Tuning a helical minibinder against bacterial hypoxanthine phosphoribosyltransferase

This site on bacterial hypoxanthine phosphoribosyltransferase mixes exposed hydrophobic side chains with arginines, lysines and loop backbone. A binder has to cover the greasy parts while leaving the polar groups with partners or access to water. All structures and binding outcomes here are calculated, not measured.

Target sequence: MAKKLSVRLEKKYFKKILFTELEVRKRTGEMTLEIAQDCREKEVVIVGILKGSFMFFSDLVKLLYIHDIHPYIDFMILSSYGSSTKSSGKVKLDRDITTPLEGKWVLLVDDILDTGRTLSFAKLHLSRFHPEEVKTCVFLDKPSRRVAVIKPDYRCFEVEDLFVVGYGLDWNNRFRNLPYVAVIDESSLPPG

Starting binder: MKPFSPPIKMVLKNLAYAFRQIAEHEEREAAGEYISDSEKQRYEDLKEYVEELREMLAELLKEQ

The two are predicted to dock like this:
């Protein structure tokens, strides 16, 4: 159960709480059971895209234990790289996995699928190591922003084109540690 | 002629999709349709992604 935080915090920064802690826990549990059923008897590798996925990834891995799934664990760090204030937007691989993927059932985990550029890059990259397959798992799906040809194999929630924080999702590296998901009141933030 | 490798095919499929989406957006704009701020941002994102995809394709073709 997610109780509302102090009225001051919520009034200052958030328009509303979109998903409570309880709703997040319930949906993550449901999705993890689905994943466990699909990967039973497989050699499983779970790869998280940092930093945003860290809370979702941690809870997912713990829930897989309950279903007697004991995966290899690894991470990728991806960034947007630009040489100036002009956008490059280019996805860059800052830290690669070290776990062998050949013949493995790979679960690629990210926090939010919006444009799909990051997830598509990661999926393509991991596929070059000849896994049995690469399944994608996202906490939030925002299809209104999609530009890449990709959809998640597993998702907890679909969201509208809203600016959300919490459960790993941030604004200016803040609010990642909220156990719930909130919609940012953009008028409460410094100008862009 | 040899088939494209799986990574090259993925990039080509994304390029084809992105170009179609760009063309459709421009047609809607020319027709005077309402276009939301979210859709305008997506259009800019599509154009950026095309440039990224072109670079990826060039690198993949060098690797063969």
């Amino acid at each position: 159960m997610a109780k509302k935080l102090s009225v001051r915090l919520e009034k200052k920064y958030f328009k509303k709480i979109l998903f409570t802690e309880l709703e997040v826990r319930k949906r993550t549990g449901e999705m993890t059971l689905e994943i466990a059923q699909d990967c039973r008897e497989k050699e499983v590798v779970i790869v998280g895209i940092l930093k945003g996925s860290f809370m979702f990834f941690s809870d997912l891995v713990k829930l897989l234990y309950i279903h007697d799934i004991h995966p290899y664990i690894d991470f990728m760090i991806l960034s947007s790289y630009g040489s100036s204030t002009k956008s490059s937007g280019k996805v860059k691989l800052d830290r690669d996995i070290t776990t062998p993927l050949e013949g493995k059932w790979v679960l690629l985990v990210d926090d939010i699928l919006d444009t799909g550029r990051t997830l598509s890059f990661a999926k393509l990259h991991l596929s070059r190591f000849h896994p049995e397959e690469v399944k994608t798992c996202v906490f939030l799906d925002k299809p209104s922003r999609r530009v890449a040809v990709i959809k998640p194999d597993y998702r907890c929630f679909e969201v509208e084109d809203l600016f959300v924080v919490g459960y790993g999702l941030d604004w200016n590296n803040r609010f990642r540690n909220l156990p719930y998901v909130a919609v940012i009141d953009e008028s409460s933030l410094p100008p862009g | 002629m040899k088939p494209f490798s799986p990574p090259i095919k993925m990039v080509l499929k994304n390029l084809a999709y992105a170009f179609r989406q760009i063309a459709e957006h421009e047609e809607r704009e020319a027709a005077g349709e309402y276009i939301s701020d979210s859709e305008k941002q997506r259009y800019e994102d599509l154009k950026e992604y095309v440039e990224e995809l072109r670079e990826m394709l060039a690198e993949l073709l060098k690797e063969q």

The binder has 64 residues, so every higher number belongs to the target. Its first helix lies against target S120, L124 and V149, while its second crosses R117 and V147 and presents acidic side chains to several basic ones. Each step mutates the template, meaning the best design so far, and is compared with it.

The first step is E to D at position 52, in the second helix, and predicted affinity decreases. Both acids form a salt bridge with target R117. A few contacts appear elsewhere, while binder S38 loses its hydrogen bond to target D161. Aspartate's shorter reach may matter, but the contacts offer no clear explanation. The template stays the same.

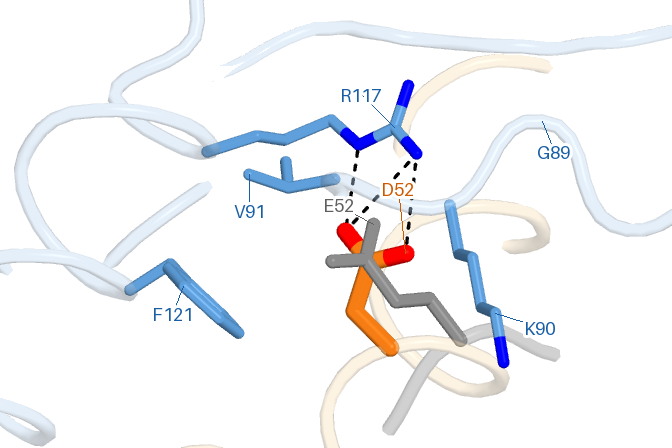
E to D at position 52 near target K90, V91 and R117, with the old side chain gray, the new one orange and target residues blue. Only one of the repeated predictions is pictured each time, with dashes for its possible hydrogen bonds; only those that persist from model to model count as bonds in the text.

Next come M to S at position 10, in the first helix, and Y to E at position 49, in the second. Computed binding goes down sharply. M10 lies against target S120 and L124, and Y49 against R117, V147 and A148, but the variant cannot be placed reliably. Removing hydrophobic surface from both helices is a plausible cause, though the mutations cannot be judged separately.

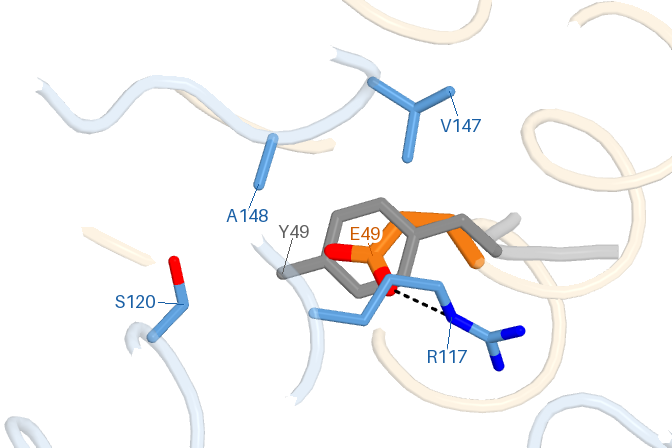
Y to E at position 49, with target R117, S120, V147 and A148.

Y to K at position 49 with L to Q at position 60 is strongly disfavored by the calculation. Again no dependable binding mode emerges. L60 only grazes target R128, so suspicion falls mainly on position 49, where lysine would replace a broad ring with a positive charge beside R117.

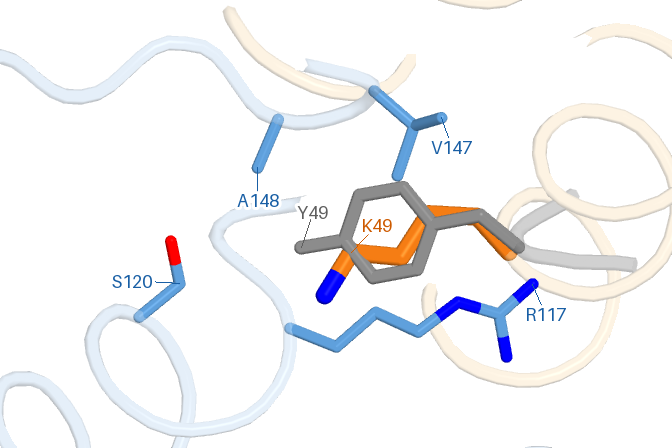
Y to K at position 49, shown with target R117, S120, V147 and A148.

With N to D at position 14 and R to N at position 42, predicted affinity decreases steeply. In the template, N14 hydrogen bonds to the backbone of target V149, and R42 to that of R146. The variant's placement is uncertain. Aspartate lacks the amide donor and asparagine lacks arginine's reach, so either backbone link could be at stake.

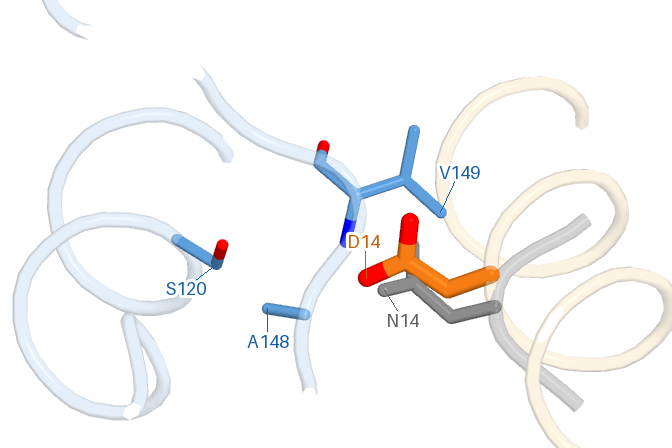
N to D at position 14, beside target S120, A148 and V149.

The next step combines V to A at position 11 with Y to W at position 49, and computed binding goes up. Position 11 hardly meets target L124 either way. W49 keeps the tyrosine's packing on R117, V147 and A148 and adds S120, so the larger ring is the likelier contributor, although it is not tested alone. Binder P7, M10 and M56 gain contacts with S127, K123 and F121 respectively, while the S38 hydrogen bond and the salt bridge from binder D45 to R145 disappear. This becomes the template.

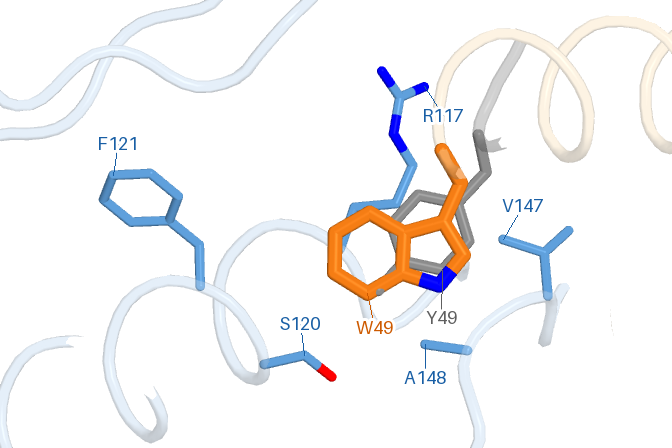
Y to W at position 49, among target R117, S120, F121, V147 and A148.

E to R at position 48, E to D at position 51 and E to A at position 52 are together disfavored by the calculation. In this template E52 packs on target K90, hydrogen bonds to the V91 backbone and pairs with R117, whereas alanine just brushes G89. R48 lies against S88 and G89 but turns another salt bridge with R117 into a like-charge approach. Position 51 has no lasting contact either way, so the changes at 48 and 52 probably account for the result.

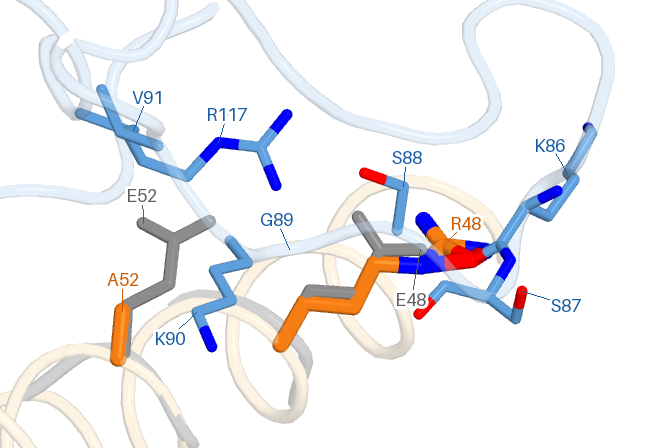
E to R at position 48 and E to A at position 52, near target S88, G89, K90, V91 and R117.

Computed binding goes far down with W to Y at position 49, E to K at position 52 and E to K at position 59. Y49 hydrogen bonds to target S120 but no longer covers V147. K52 touches V91 without the backbone hydrogen bond or the R117 salt bridge, and K59 puts a positive charge near R128, formerly its salt bridge partner. A few new contacts elsewhere apparently cannot offset the smaller ring and reversed charges.

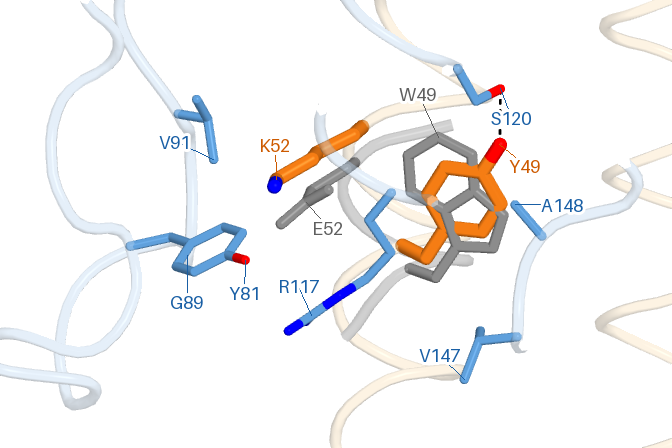
W to Y at position 49 and E to K at position 52, with target V91, R117, S120 and V147.

After E to D at position 48, E to D at position 52 and E to K at position 55, predicted affinity is about the same. D48 loses its salt bridge to target R117, and K55 now faces K90 with a like charge, so those ion pairs seem dispensable. D52 keeps both the R117 pairing and the V91 backbone hydrogen bond. Aspartate at 52 is thus tolerated in this setting, unlike in the first step. The template is unchanged.

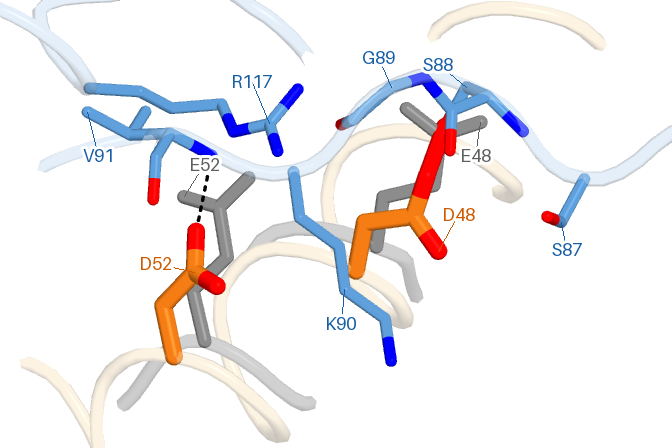
E to D at positions 48 and 52, near target S88, K90, V91 and R117.

D to A at position 45, E to M at position 48 and E to H at position 51 leave computed binding essentially level. A45 settles against target V147, which D45 scarcely reaches. M48 exchanges the R117 salt bridge for packing on R117 and K90, and H51 also meets K90. Contact with the long stems of those basic side chains may make up for the lost ion pair. None of these mutations is kept.

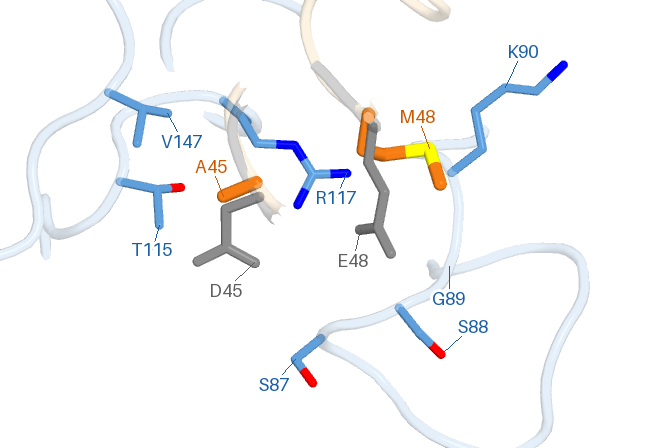
E to M at position 48 and D to A at position 45, with target K90, R117 and V147.

On its own, D to N at position 45 is neither favored nor disfavored by the calculation. The amide hydrogen bonds to target R117 and packs on V147, where the acid makes only glancing contact. Added contacts need not bring a predicted gain, and the template keeps D45.

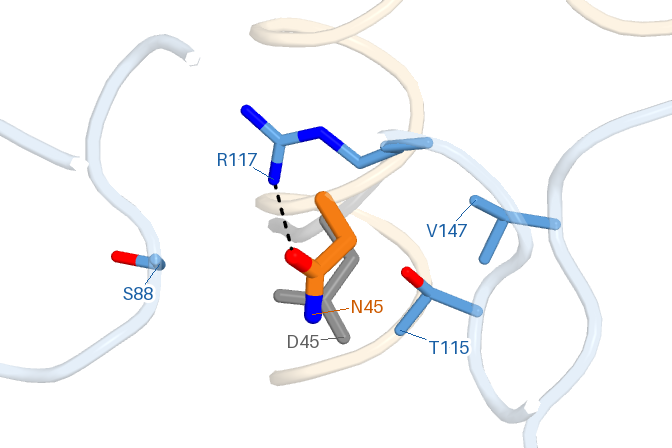
D to N at position 45, near target T115, R117 and V147.

For E to H at position 52, M to L at position 56 and E to I at position 59, predicted affinity hardly moves. H52 gives up the salt bridge to target R117, but retains the V91 backbone hydrogen bond and packs on K90, V91 and F121. L56 holds F121 but loses L124, and I59 cannot pair with R128. The template stands, though the result suggests position 52 can do without a negative charge.

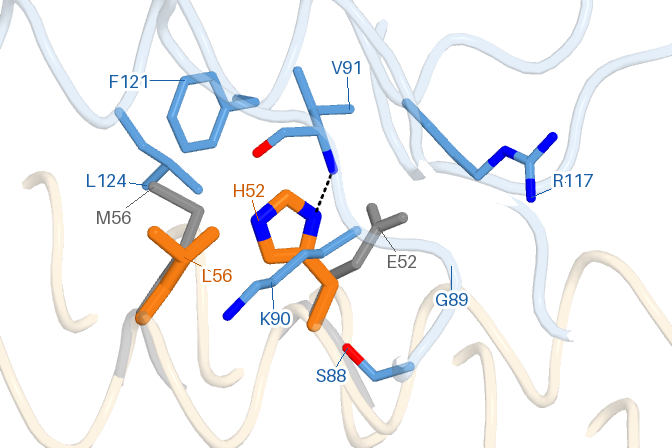
E to H at position 52 and M to L at position 56, with target K90, V91, F121 and L124.

L to I at position 53 makes no real difference to computed binding and is not carried forward. Leucine only skims target L124 and isoleucine makes no persistent contact, consistent with a marginal role at the interface.

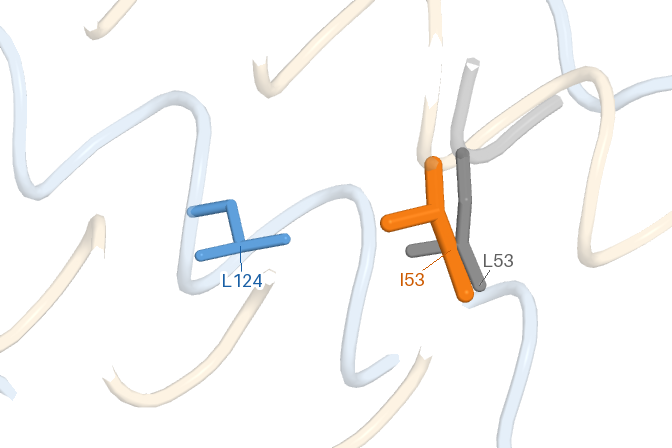
L to I at position 53, beside target L124.

Predicted affinity decreases greatly with M to R at position 10, N to R at position 14 and M to I at position 56. The template's methionines cover target L124 and its neighbors, and N14 binds the V149 backbone. No convincing complex is found for the variant. Bulky cations near K123 and a hydrophobic patch are a likely problem, but blame cannot be assigned individually.

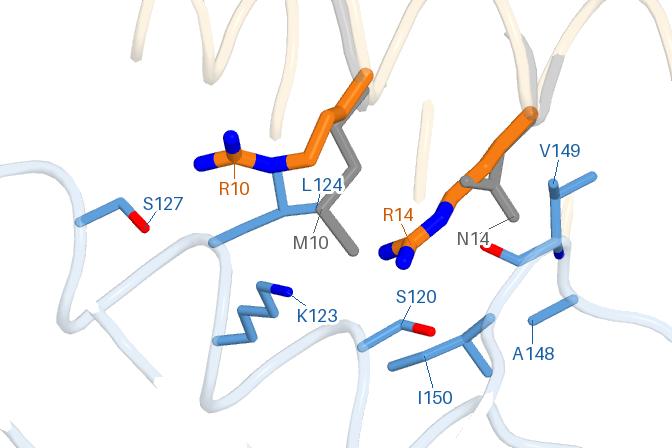
M to R at position 10 and N to R at position 14, laid onto the earlier design's pose near target K123, L124 and V149.

A to T at position 11, E to K at position 52 and M to K at position 56 are heavily disfavored by the calculation. The variant has no reliable position on the target. A11 is peripheral, so the lysines are the likelier cause: one would replace a partner of R117 and V91, and the other would bring charge onto F121 and L124.

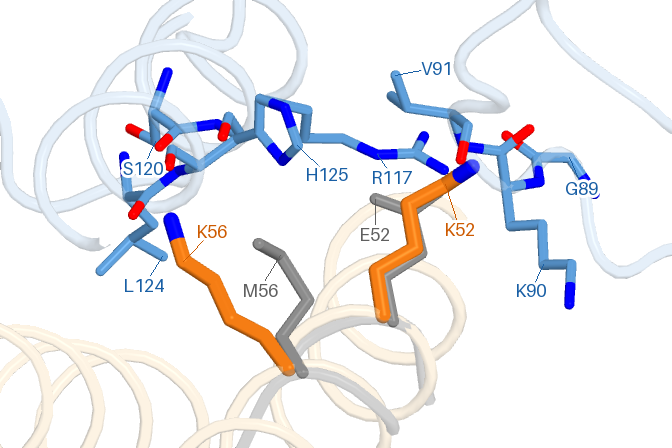
E to K at position 52 and M to K at position 56, overlaid on the earlier design's pose with target V91, R117, F121 and L124.

With E to Q at position 52 alone, predicted affinity increases. Q52 loses the salt bridge to target R117, keeps the K90 contact and V91 backbone hydrogen bond, and adds packing on V91 and F121. Binder D45 also comes to rest against R117. A neutral amide probably costs less to bury beside these hydrophobic residues than a carboxylate does. This is the new template.

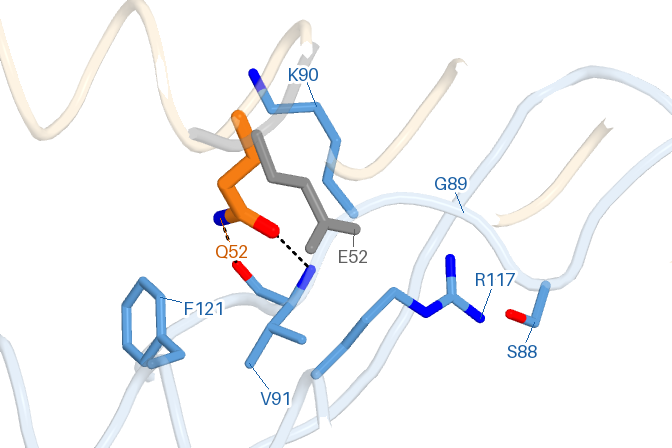
E to Q at position 52, among target K90, V91, R117 and F121.

P to I at position 6, D to N at position 45 and A to P at position 58 are jointly favored by the calculation. I6 lightly touches target S127, and neighboring binder P7 gains packing on L124 and R128. N45 trades a salt bridge with R117 for added contact with V147, while position 58 stays off the target. Binder M10 loses S120 and W49 loses V147. Since N45 alone made no difference on the earlier template, the source of the gain is unclear. All three mutations enter the template.

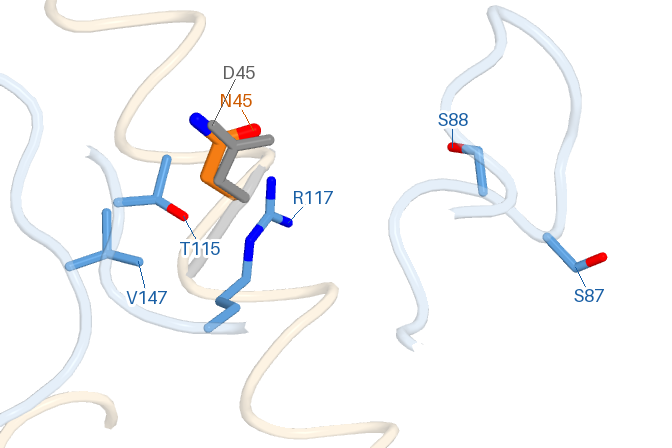
D to N at position 45, shown with target T115, R117 and V147.

W to Y at position 49 with Q to A at position 52 sends computed binding down by a wide margin. Y49 still meets target R117 and A148 but loses S120. A52 gives up V91 and F121, including the backbone hydrogen bond, and is left grazing K90. Binder N45 also leaves V147. Shrinking both side chains presumably leaves the middle of the site poorly filled, and the template stays.

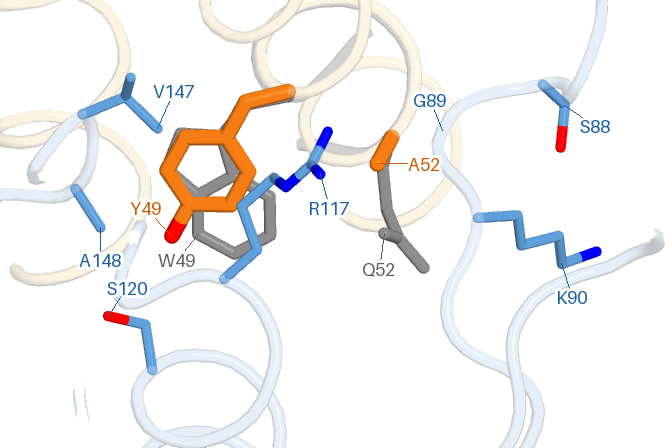
W to Y at position 49 and Q to A at position 52, with target K90, R117, S120 and A148.

The best design overall carries I6, A11, N45, W49, Q52 and P58. Its predicted affinity is far above that of the starting binder, and its interface is modelled with confidence.

Final binder: MKPFSIPIKMALKNLAYAFRQIAEHEEREAAGEYISDSEKQRYENLKEWVEQLREMLPELLKEQ

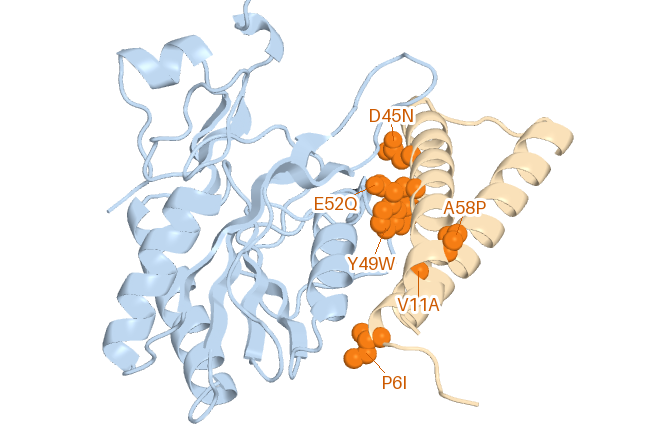
The final complex, with the target pale blue, the binder pale orange and side chains that differ from the start as orange spheres.

For this target, the predictions favor a large aromatic at binder position 49, preferably tryptophan, against R117, S120 and A148. At position 52 they favor glutamine, which hydrogen bonds to the V91 backbone while packing on K90, V91 and F121. The best design also retains hydrophobic P7, M10 and M56 around target L124, Y17 on V149 and L46 on V147, along with N14 and R42 as partners for the target's backbone, though none of these is tested alone.

Binder acids at 48, 51, 55 and 63 pair with R117, K90 and R128, but those at 48, 51 and 55 can be replaced with little predicted effect. The things to avoid, judging from combined mutations, are charge at 49, alanine or lysine at 52, serine or arginine at 10, lysine at 56, and loss of the backbone hydrogen bonds from 14 and 42. Despite the site's positive charge, the calculations appear to favor close packing and backbone hydrogen bonds over keeping every salt bridge.